# Tuning a nanobody against Immunity protein 10

Target, Immunity protein 10 from Alloalcanivorax (possibly a single domain of it): MNATRVTFHARSVVLDHPEGFCYLLGFADDPENPERYLVLQRDFEALEAVEEAPGYYLEWCDPEHGGWGGVDTVTQTADALTLTFEAAVGEMLGLRCLTITFDAGGVDDATLSARLERMFRDCGVRLSLL

Starting nanobody binder, numbered sequentially along its chain: QVQLQESGGGLVQAGGSLRLSCAASGSTSFIRFTGWYRQAPGKEREQVAGITNIDRTKYADSVKGRFTISRDNDTVYLQMNSLKPEDTAVYYCAALKIFIDEDDDEKYYWGQGTQVTVSS

Structure prediction before any mutation:
Amino acid sequence: MNATRVTFHARSVVLDHPEGFCYLLGFADDPENPERYLVLQRDFEALEAVEEAPGYYLEWCDPEHGGWGGVDTVTQTADALTLTFEAAVGEMLGLRCLTITFDAGGVDDATLSARLERMFRDCGVRLSLL
Amino acid sequence: QVQLQESGGGLVQAGGSLRLSCAASGSTSFIRFTGWYRQAPGKEREQVAGITNIDRTKYADSVKGRFTISRDNDTVYLQMNSLKPEDTAVYYCAALKIFIDEDDDEKYYWGQGTQVTVSS
């Protein structure tokens, strides 16, 4: 049962989809050539029918393999965001705990908090936000 | 460091069909949206269709029901049916990378364009 705790510093933080196609949160160590990154995406709403889908798409460092759901907790501080994952997902990713740091004042706390709430709404994720 | 190459343009009679392709190469892992845009001489460039990496699509009203955007790996397609002379334009694909420098105003990578001409 090997669990990996990873910390990286995001030099790129993206809080919205620039074309407005979905909710999007992105964190990457290098904006031009990311090696460590997290992407979260969520449709605004289900079309035509009540959908019991997972709600959000999660991609950690592997653009060919993404998954739906799997975040257990999210904790926001002024300079960092820490995520934990459900056991099955954490085992698949090789990642139990991810901490993303960013420059103080580089990300507006209230904006990030609001984006996290809408990303994870009704998905059973425990949020501790600012 | 994304390169886009369009293909499939050409001359076609009204009512005909064309299929455009946009092949992406380079650092493609962070593309979260690819779109087709068109520009007729003397007109502003307009969005024709777009697709996300999770297959959400959007179309301009002028092409709904006639054009279909799709993707397969790093290639995005635009199937254009029931073509009209008004569809005559240079068609460009564009890819949006989400991890760009904060101060960089250029968020899109653009192809060179492919001419579509619809004769009456």

All structures and binding changes here are computed predictions, and none is confirmed by measurement.

## 1. I98Q/Y108H

Does I98Q/Y108H push the binder's predicted affinity up or down?

Result: Neither direction, it seems, so the starting design remains the incumbent. In the binder's CDR3 loop, Ile98 rests against target Leu24, whereas Gln98 only grazes target Tyr37, Val39 and Glu59. His108 preserves both the packing and the hydrogen bond that Tyr108 makes with target Glu19. The pair may be tolerated because the new ring can still donate that bond.

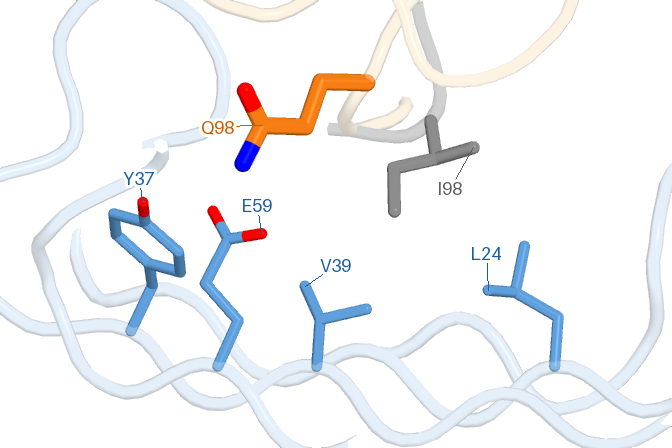
I98Q near target Leu24, Tyr37, Val39 and Glu59, with the old side chain gray, the new one orange and target residues blue. Here and below, any dashes link polar atoms that lie close in one sampled model; the text goes by what most predictions agree on, which may be fewer bonds.

## 2. D101Y

Is the D101Y variant predicted to be a weaker or stronger partner for the target?

Result: Apparently neither, and the incumbent stays. Asp101 in CDR3 places a negative charge near target Glu32. Tyrosine removes that charge and lies against target Pro31. Both changes sound helpful, but the repulsion may cost little if water screens it.

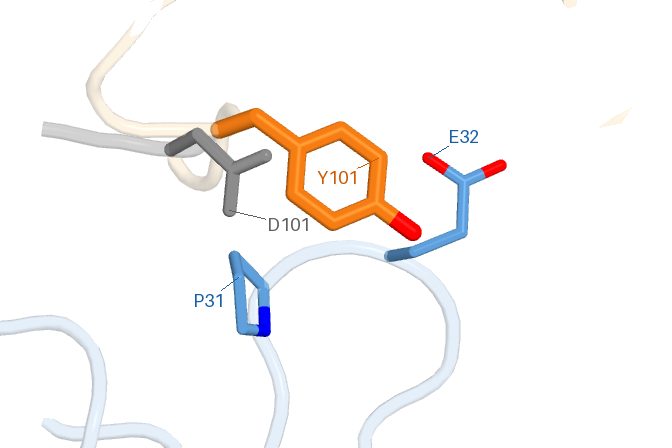
D101Y beside target Pro31 and Glu32.

## 3. L96I/F99V

Is L96I/F99V expected to weaken or strengthen the binder's grip?

Result: It weakens the predicted grip, and the incumbent stays. In CDR3, Leu96 touches target Pro18, while Phe99 nestles among target Val14, Gly26, Phe27, Ala28, Pro31, Tyr37 and Val39. The variant has no reliable modelled pose, so its contacts are unknown. Valine is probably too small for that largely nonpolar pocket, though either swap could be responsible.

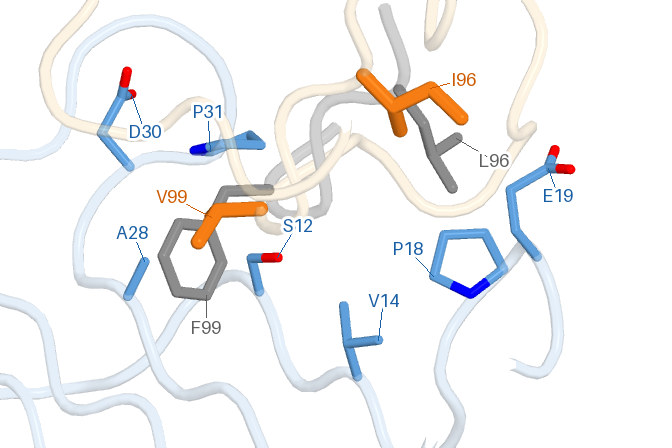
L96I/F99V with target Ser12, Val14, Pro18, Glu19, Ala28 and Pro31.

## 4. R32F

Is R32F deleterious to predicted binding?

Result: No, it is advantageous in the model, and the variant becomes the incumbent. Arg32 in CDR1 forms a salt bridge with target Glu59 and leans on target Leu24 and Val39. Phenylalanine gives up the bridge and packs against target His17, Cys22, Leu24 and Gln41. Elsewhere, binder Gln47 gains a hydrogen bond to target Glu19. Burying a charge is costly, so a hydrophobic group may suit this partly greasy surface better, even at the price of an ion pair.

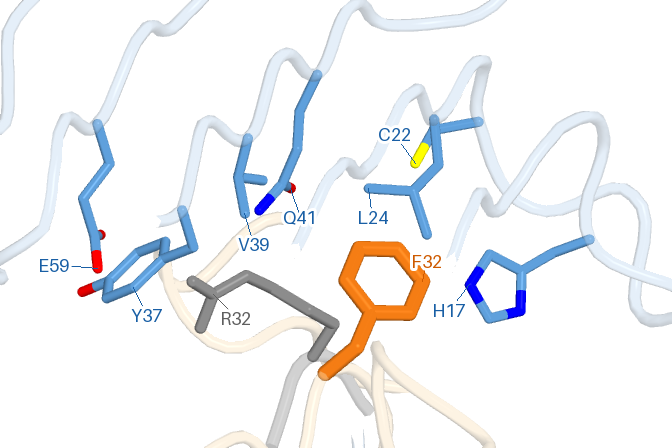
R32F among target His17, Cys22, Leu24, Val39, Gln41 and Glu59.

## 5. L96V/F99H

How does L96V/F99H alter predicted recognition of the target?

Result: Recognition worsens sharply, so the R32F design remains the incumbent. Its Leu96 touches target His17, and its Phe99 fills the pocket around target Ala28, Pro31 and Tyr37. The variant cannot be placed with confidence. Histidine keeps a ring but is smaller and more polar, plausibly a poor match for that pocket, although the shortened side chain at binder position 96 may also matter.

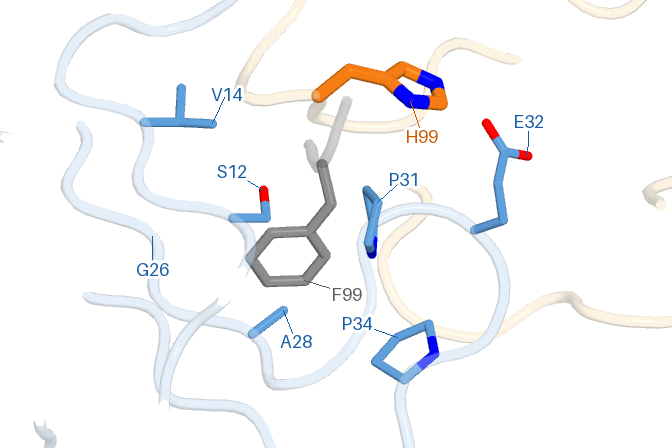
F99H with target Val14, Gly26, Ala28, Pro31 and Pro34.

## 6. L96F

Which way does L96F move the computed affinity?

Result: Neither way, it seems, and the incumbent stays. The larger ring trades Leu96's contact with target His17 for one with target Pro18. Binder Arg56 picks up target Trp68, while binder Phe33 and Gln47 lose their contacts with target Glu19. There appears to be room for bulk here, but no net reward.

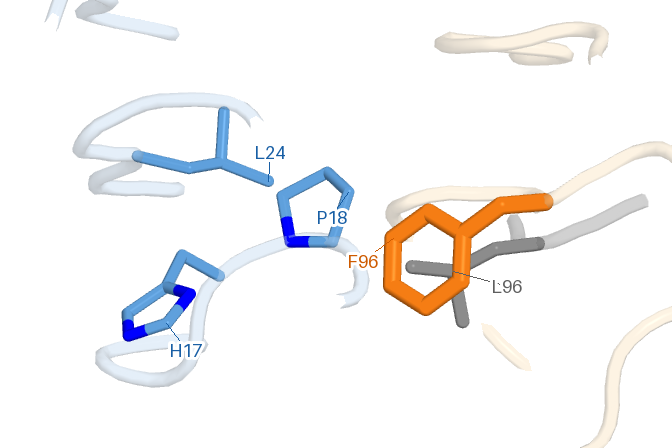
L96F near target His17, Pro18 and Leu24.

## 7. F32N/I98F

Does F32N/I98F make a weaker or stronger predicted partner?

Result: Weaker, it appears, and the incumbent stays. Binder Phe32 covers target His17, Cys22, Leu24 and Gln41, but the small, polar Asn32 merely brushes His17 and Leu24. Binder Phe98 meets target Val39 just as Ile98 does. Lost packing at position 32 is the likelier cause, though the pair does not isolate it.

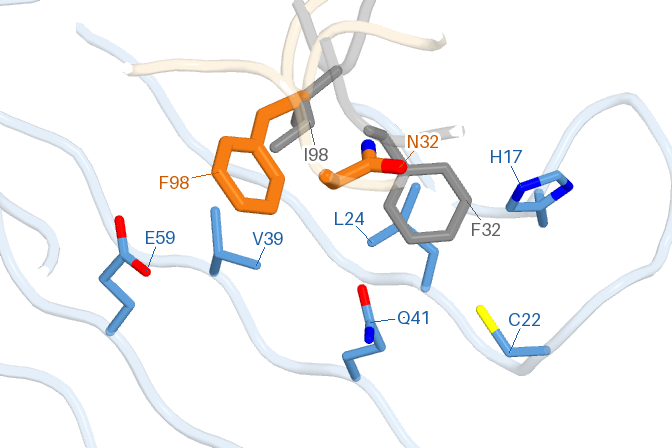
F32N/I98F with target His17, Cys22, Leu24, Val39 and Gln41.

## 8. S29H

Does S29H loosen or tighten the modelled grip?

Result: It tightens it, and S29H joins R32F in the incumbent. Ser29 in CDR1 has no consistent contact with the target. His29 packs against target Tyr37 and Pro63 and makes a backbone hydrogen bond to Tyr37. Meanwhile, binder Phe32 exchanges target His17, Cys22 and Gln41 for Val39. The larger side chain at position 29 probably helps by reaching surface that serine leaves unused.

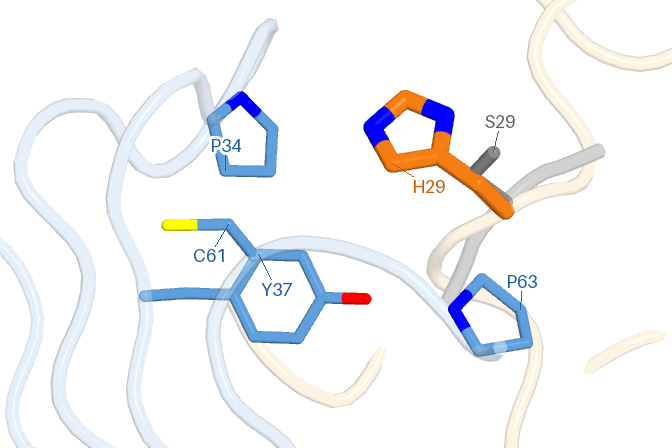
S29H near target Pro34, Tyr37, Cys61 and Pro63, with the old binder superposed on the new pose.

## 9. F33Y/D104E

Is F33Y/D104E expected to harm binding?

Result: No, predicted binding improves, and both swaps enter the incumbent. Tyr33 in CDR1 sits against target Phe21, as Phe33 does, and neither acid at CDR3 position 104 holds a steady contact. These local contacts do not explain the gain. Farther away, binder His29 adds a hydrogen bond to the backbone of target Pro34, and binder Phe99 adds a backbone hydrogen bond to target Ser12. A subtle reseating may be responsible, but neither swap can claim it alone.

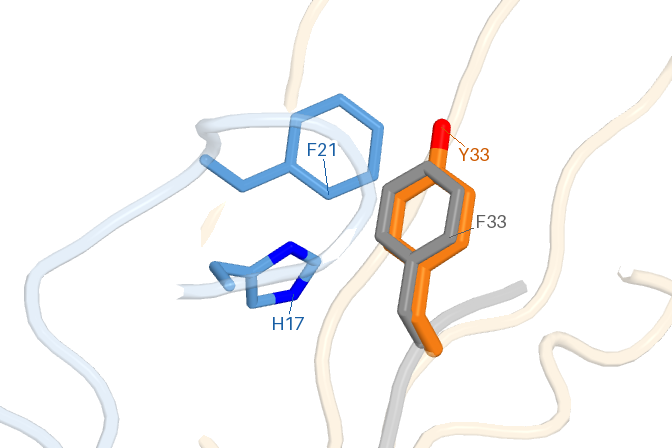
F33Y beside target His17 and Phe21.

## 10. F32M/D101P

What does F32M/D101P do to modelled recognition?

Result: Recognition improves, and both swaps are carried into the incumbent. Binder Phe32 by now lies against target Tyr37, Val39 and Glu59, and flexible, nonpolar Met32 keeps the first two. Binder Asp101 scarcely reaches target Pro31, whereas Pro101 packs against both Pro31 and Glu32. Proline may also stiffen CDR3 in a useful shape. Since D101Y is neutral earlier, removing the charge is unlikely to be the whole explanation, and the two swaps' shares remain unknown.

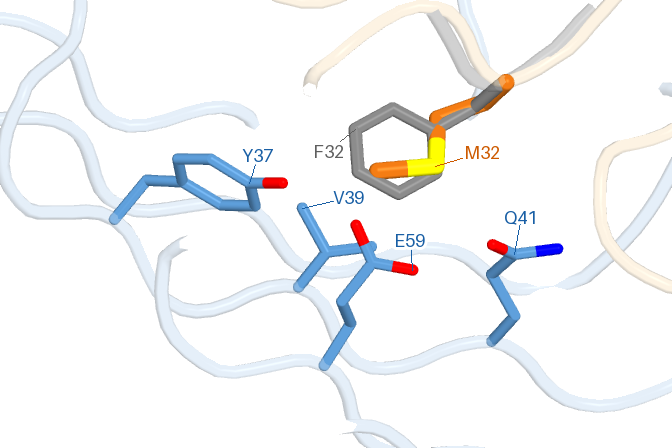
F32M among target Tyr37, Val39, Gln41 and Glu59.

## 11. L96I/K107E

Does L96I/K107E raise or lower the predicted affinity?

Result: It lowers it greatly, and the incumbent stays. Binder Ile96 keeps leucine's contact with target Glu19 and adds Pro18. Lys107 in CDR3 donates a hydrogen bond to the backbone of target Pro18, but Glu107 cannot and hardly touches that residue. It also brings negative charge toward the loop bearing target Glu19. The charge reversal is a reasonable suspect, although every variant with isoleucine or valine at binder position 96 has also fared poorly.

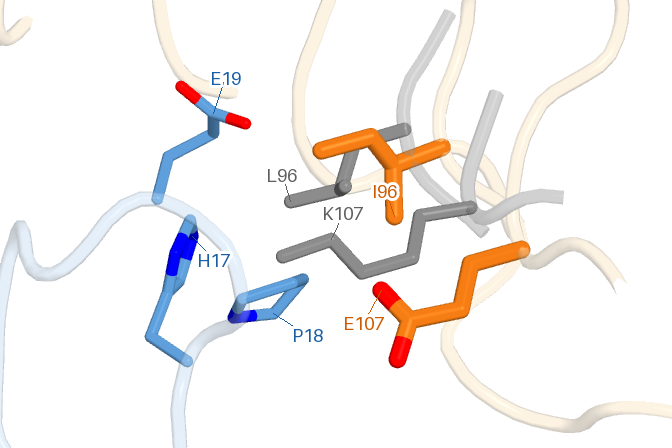
L96I/K107E beside target His17, Pro18 and Glu19.

## 12. F30L

Is the F30L variant a weaker or stronger partner in the model?

Result: Much weaker, it appears, so the incumbent stays. Leu30 in CDR1 touches the same target residues as Phe30, namely Pro34 and Tyr37. However, binder His29 loses its hydrogen bonds to both, and binder Met32 loses its contact with Tyr37. The flat aromatic ring may therefore brace its neighbours in a way that branched leucine cannot.

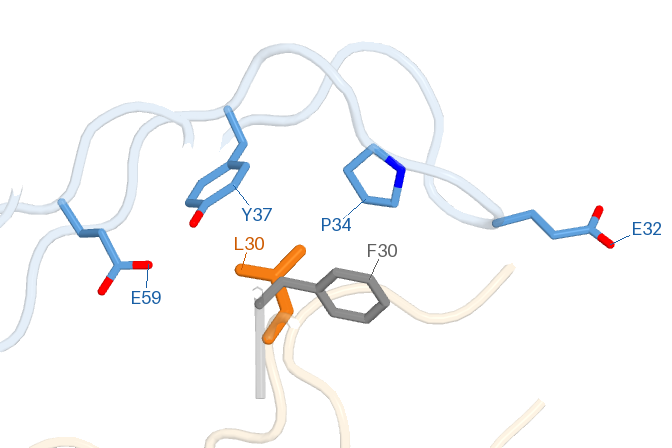
F30L with target Glu32, Pro34, Tyr37 and Glu59.

## 13. Y108F

Does Y108F weaken or strengthen the computed grip?

Result: It weakens it markedly, and the incumbent stays. Binder Phe108 still lies against target Glu19 but lacks the hydroxyl that hydrogen-bonds to it. A few distant contacts also go, including binder Phe99's with target Pro34. Recall that His108 keeps the bond in a pair that is neutral overall. Together, these results suggest that this position needs a hydrogen-bond donor.

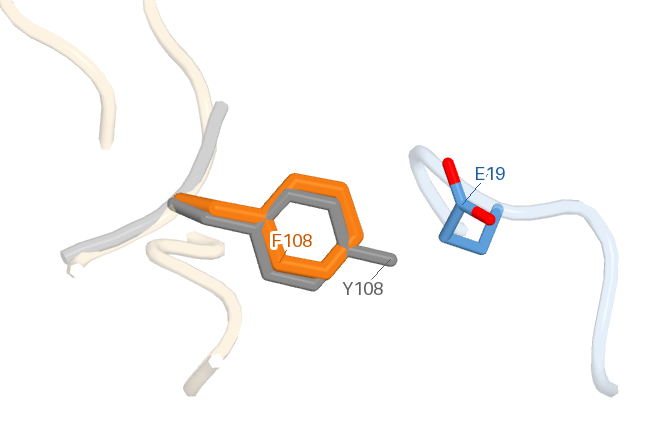
Y108F beside target Glu19.

## 14. F99Y/I100M

Is F99Y/I100M detrimental to modelled binding?

Result: Yes, severely, and the incumbent stays. Binder Tyr99 loses the extensive pocket packing of Phe99 and makes only a backbone hydrogen bond to target Ser12. Next door, Ile100 rests on target Pro18, whereas Met100 just skims Ser12. The binder shifts position, and its His29 loses its hydrogen bonds to target Pro34 and Tyr37. The pocket may have no room or partner for a hydroxyl, though the methionine could contribute too.

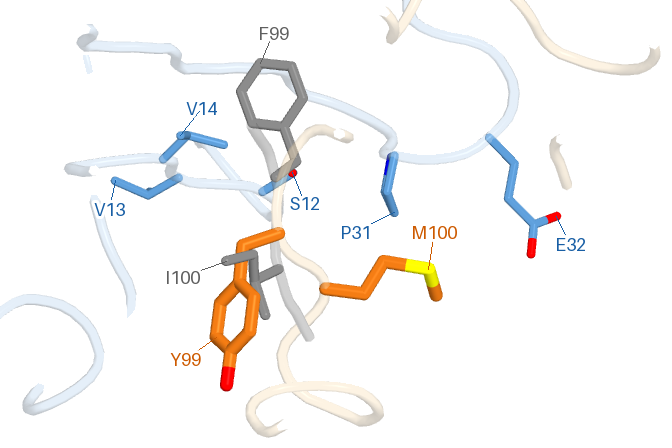
F99Y/I100M near target Ser12, Val14, Pro31 and Glu32, with the old binder superposed on the new pose.

## 15. H29S/F99W

How does H29S/F99W change predicted recognition?

Result: Recognition worsens greatly, and the incumbent stays. Restoring serine at binder position 29 removes the hydrogen bonds to target Pro34 and Tyr37 and the packing against Tyr37 and Asp62. Binder Trp99 keeps nearly all of phenylalanine's pocket contacts, while binder Met32 loses target Tyr37 and Val39. Given the earlier gain from S29H, its reversal probably explains part of the drop, leaving tryptophan's own effect uncertain.

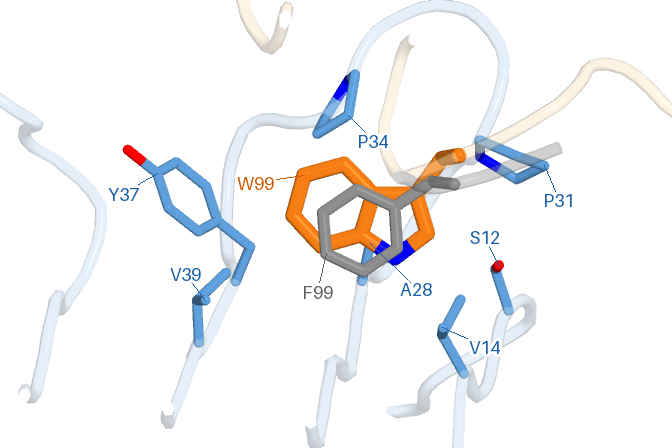
F99W among target Val14, Ala28, Pro31, Pro34, Tyr37 and Val39.

## What this target wants

The best design comes from trial 10 and carries S29H/R32M/F33Y/D101P/D104E. It is predicted to bind far better than the start, with a confidently modelled interface.

Final binder: QVQLQESGGGLVQAGGSLRLSCAASGSTHFIMYTGWYRQAPGKEREQVAGITNIDRTKYADSVKGRFTISRDNDTVYLQMNSLKPEDTAVYYCAALKIFIPEDEDEKYYWGQGTQVTVSS

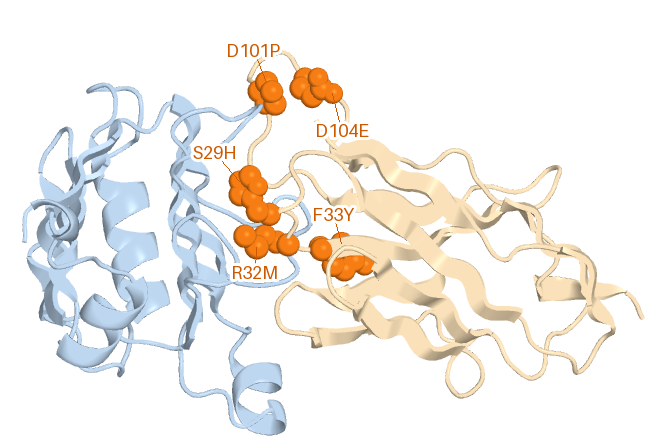
The final complex, with the target pale blue, the binder pale orange and side chains that differ from the start shown as orange spheres.

In CDR3, the predictions favor phenylalanine at position 99, filling the target pocket lined by Val14, Ala28, Pro31, Tyr37 and Val39. Every replacement fares worse, though each comes with a second swap. They also favor hydrogen-bond donors facing target Pro18 and Glu19, supplied by binder Lys107 and Tyr108. Binder Pro101 suits the surface at target Pro31 and Glu32, and position 96 accepts leucine or, in an earlier design, phenylalanine.

In CDR1, the predictions favor histidine at 29 and an aromatic ring at 30, both against target Pro34 and Tyr37, with a sizeable nonpolar residue at 32 over target Val39. Binder Tyr33 covers target Phe21. CDR2 adds support that no trial tests, including binder Asn53's hydrogen bond to target Gln41 and binder Arg56's salt bridge with target Asp43.

The clearest things to avoid, by these predictions, are leucine at binder position 30 and loss of the donor at 108. Paired swaps also caution against small or polar groups at 32 and 99, isoleucine or valine at 96, and an acid at 107.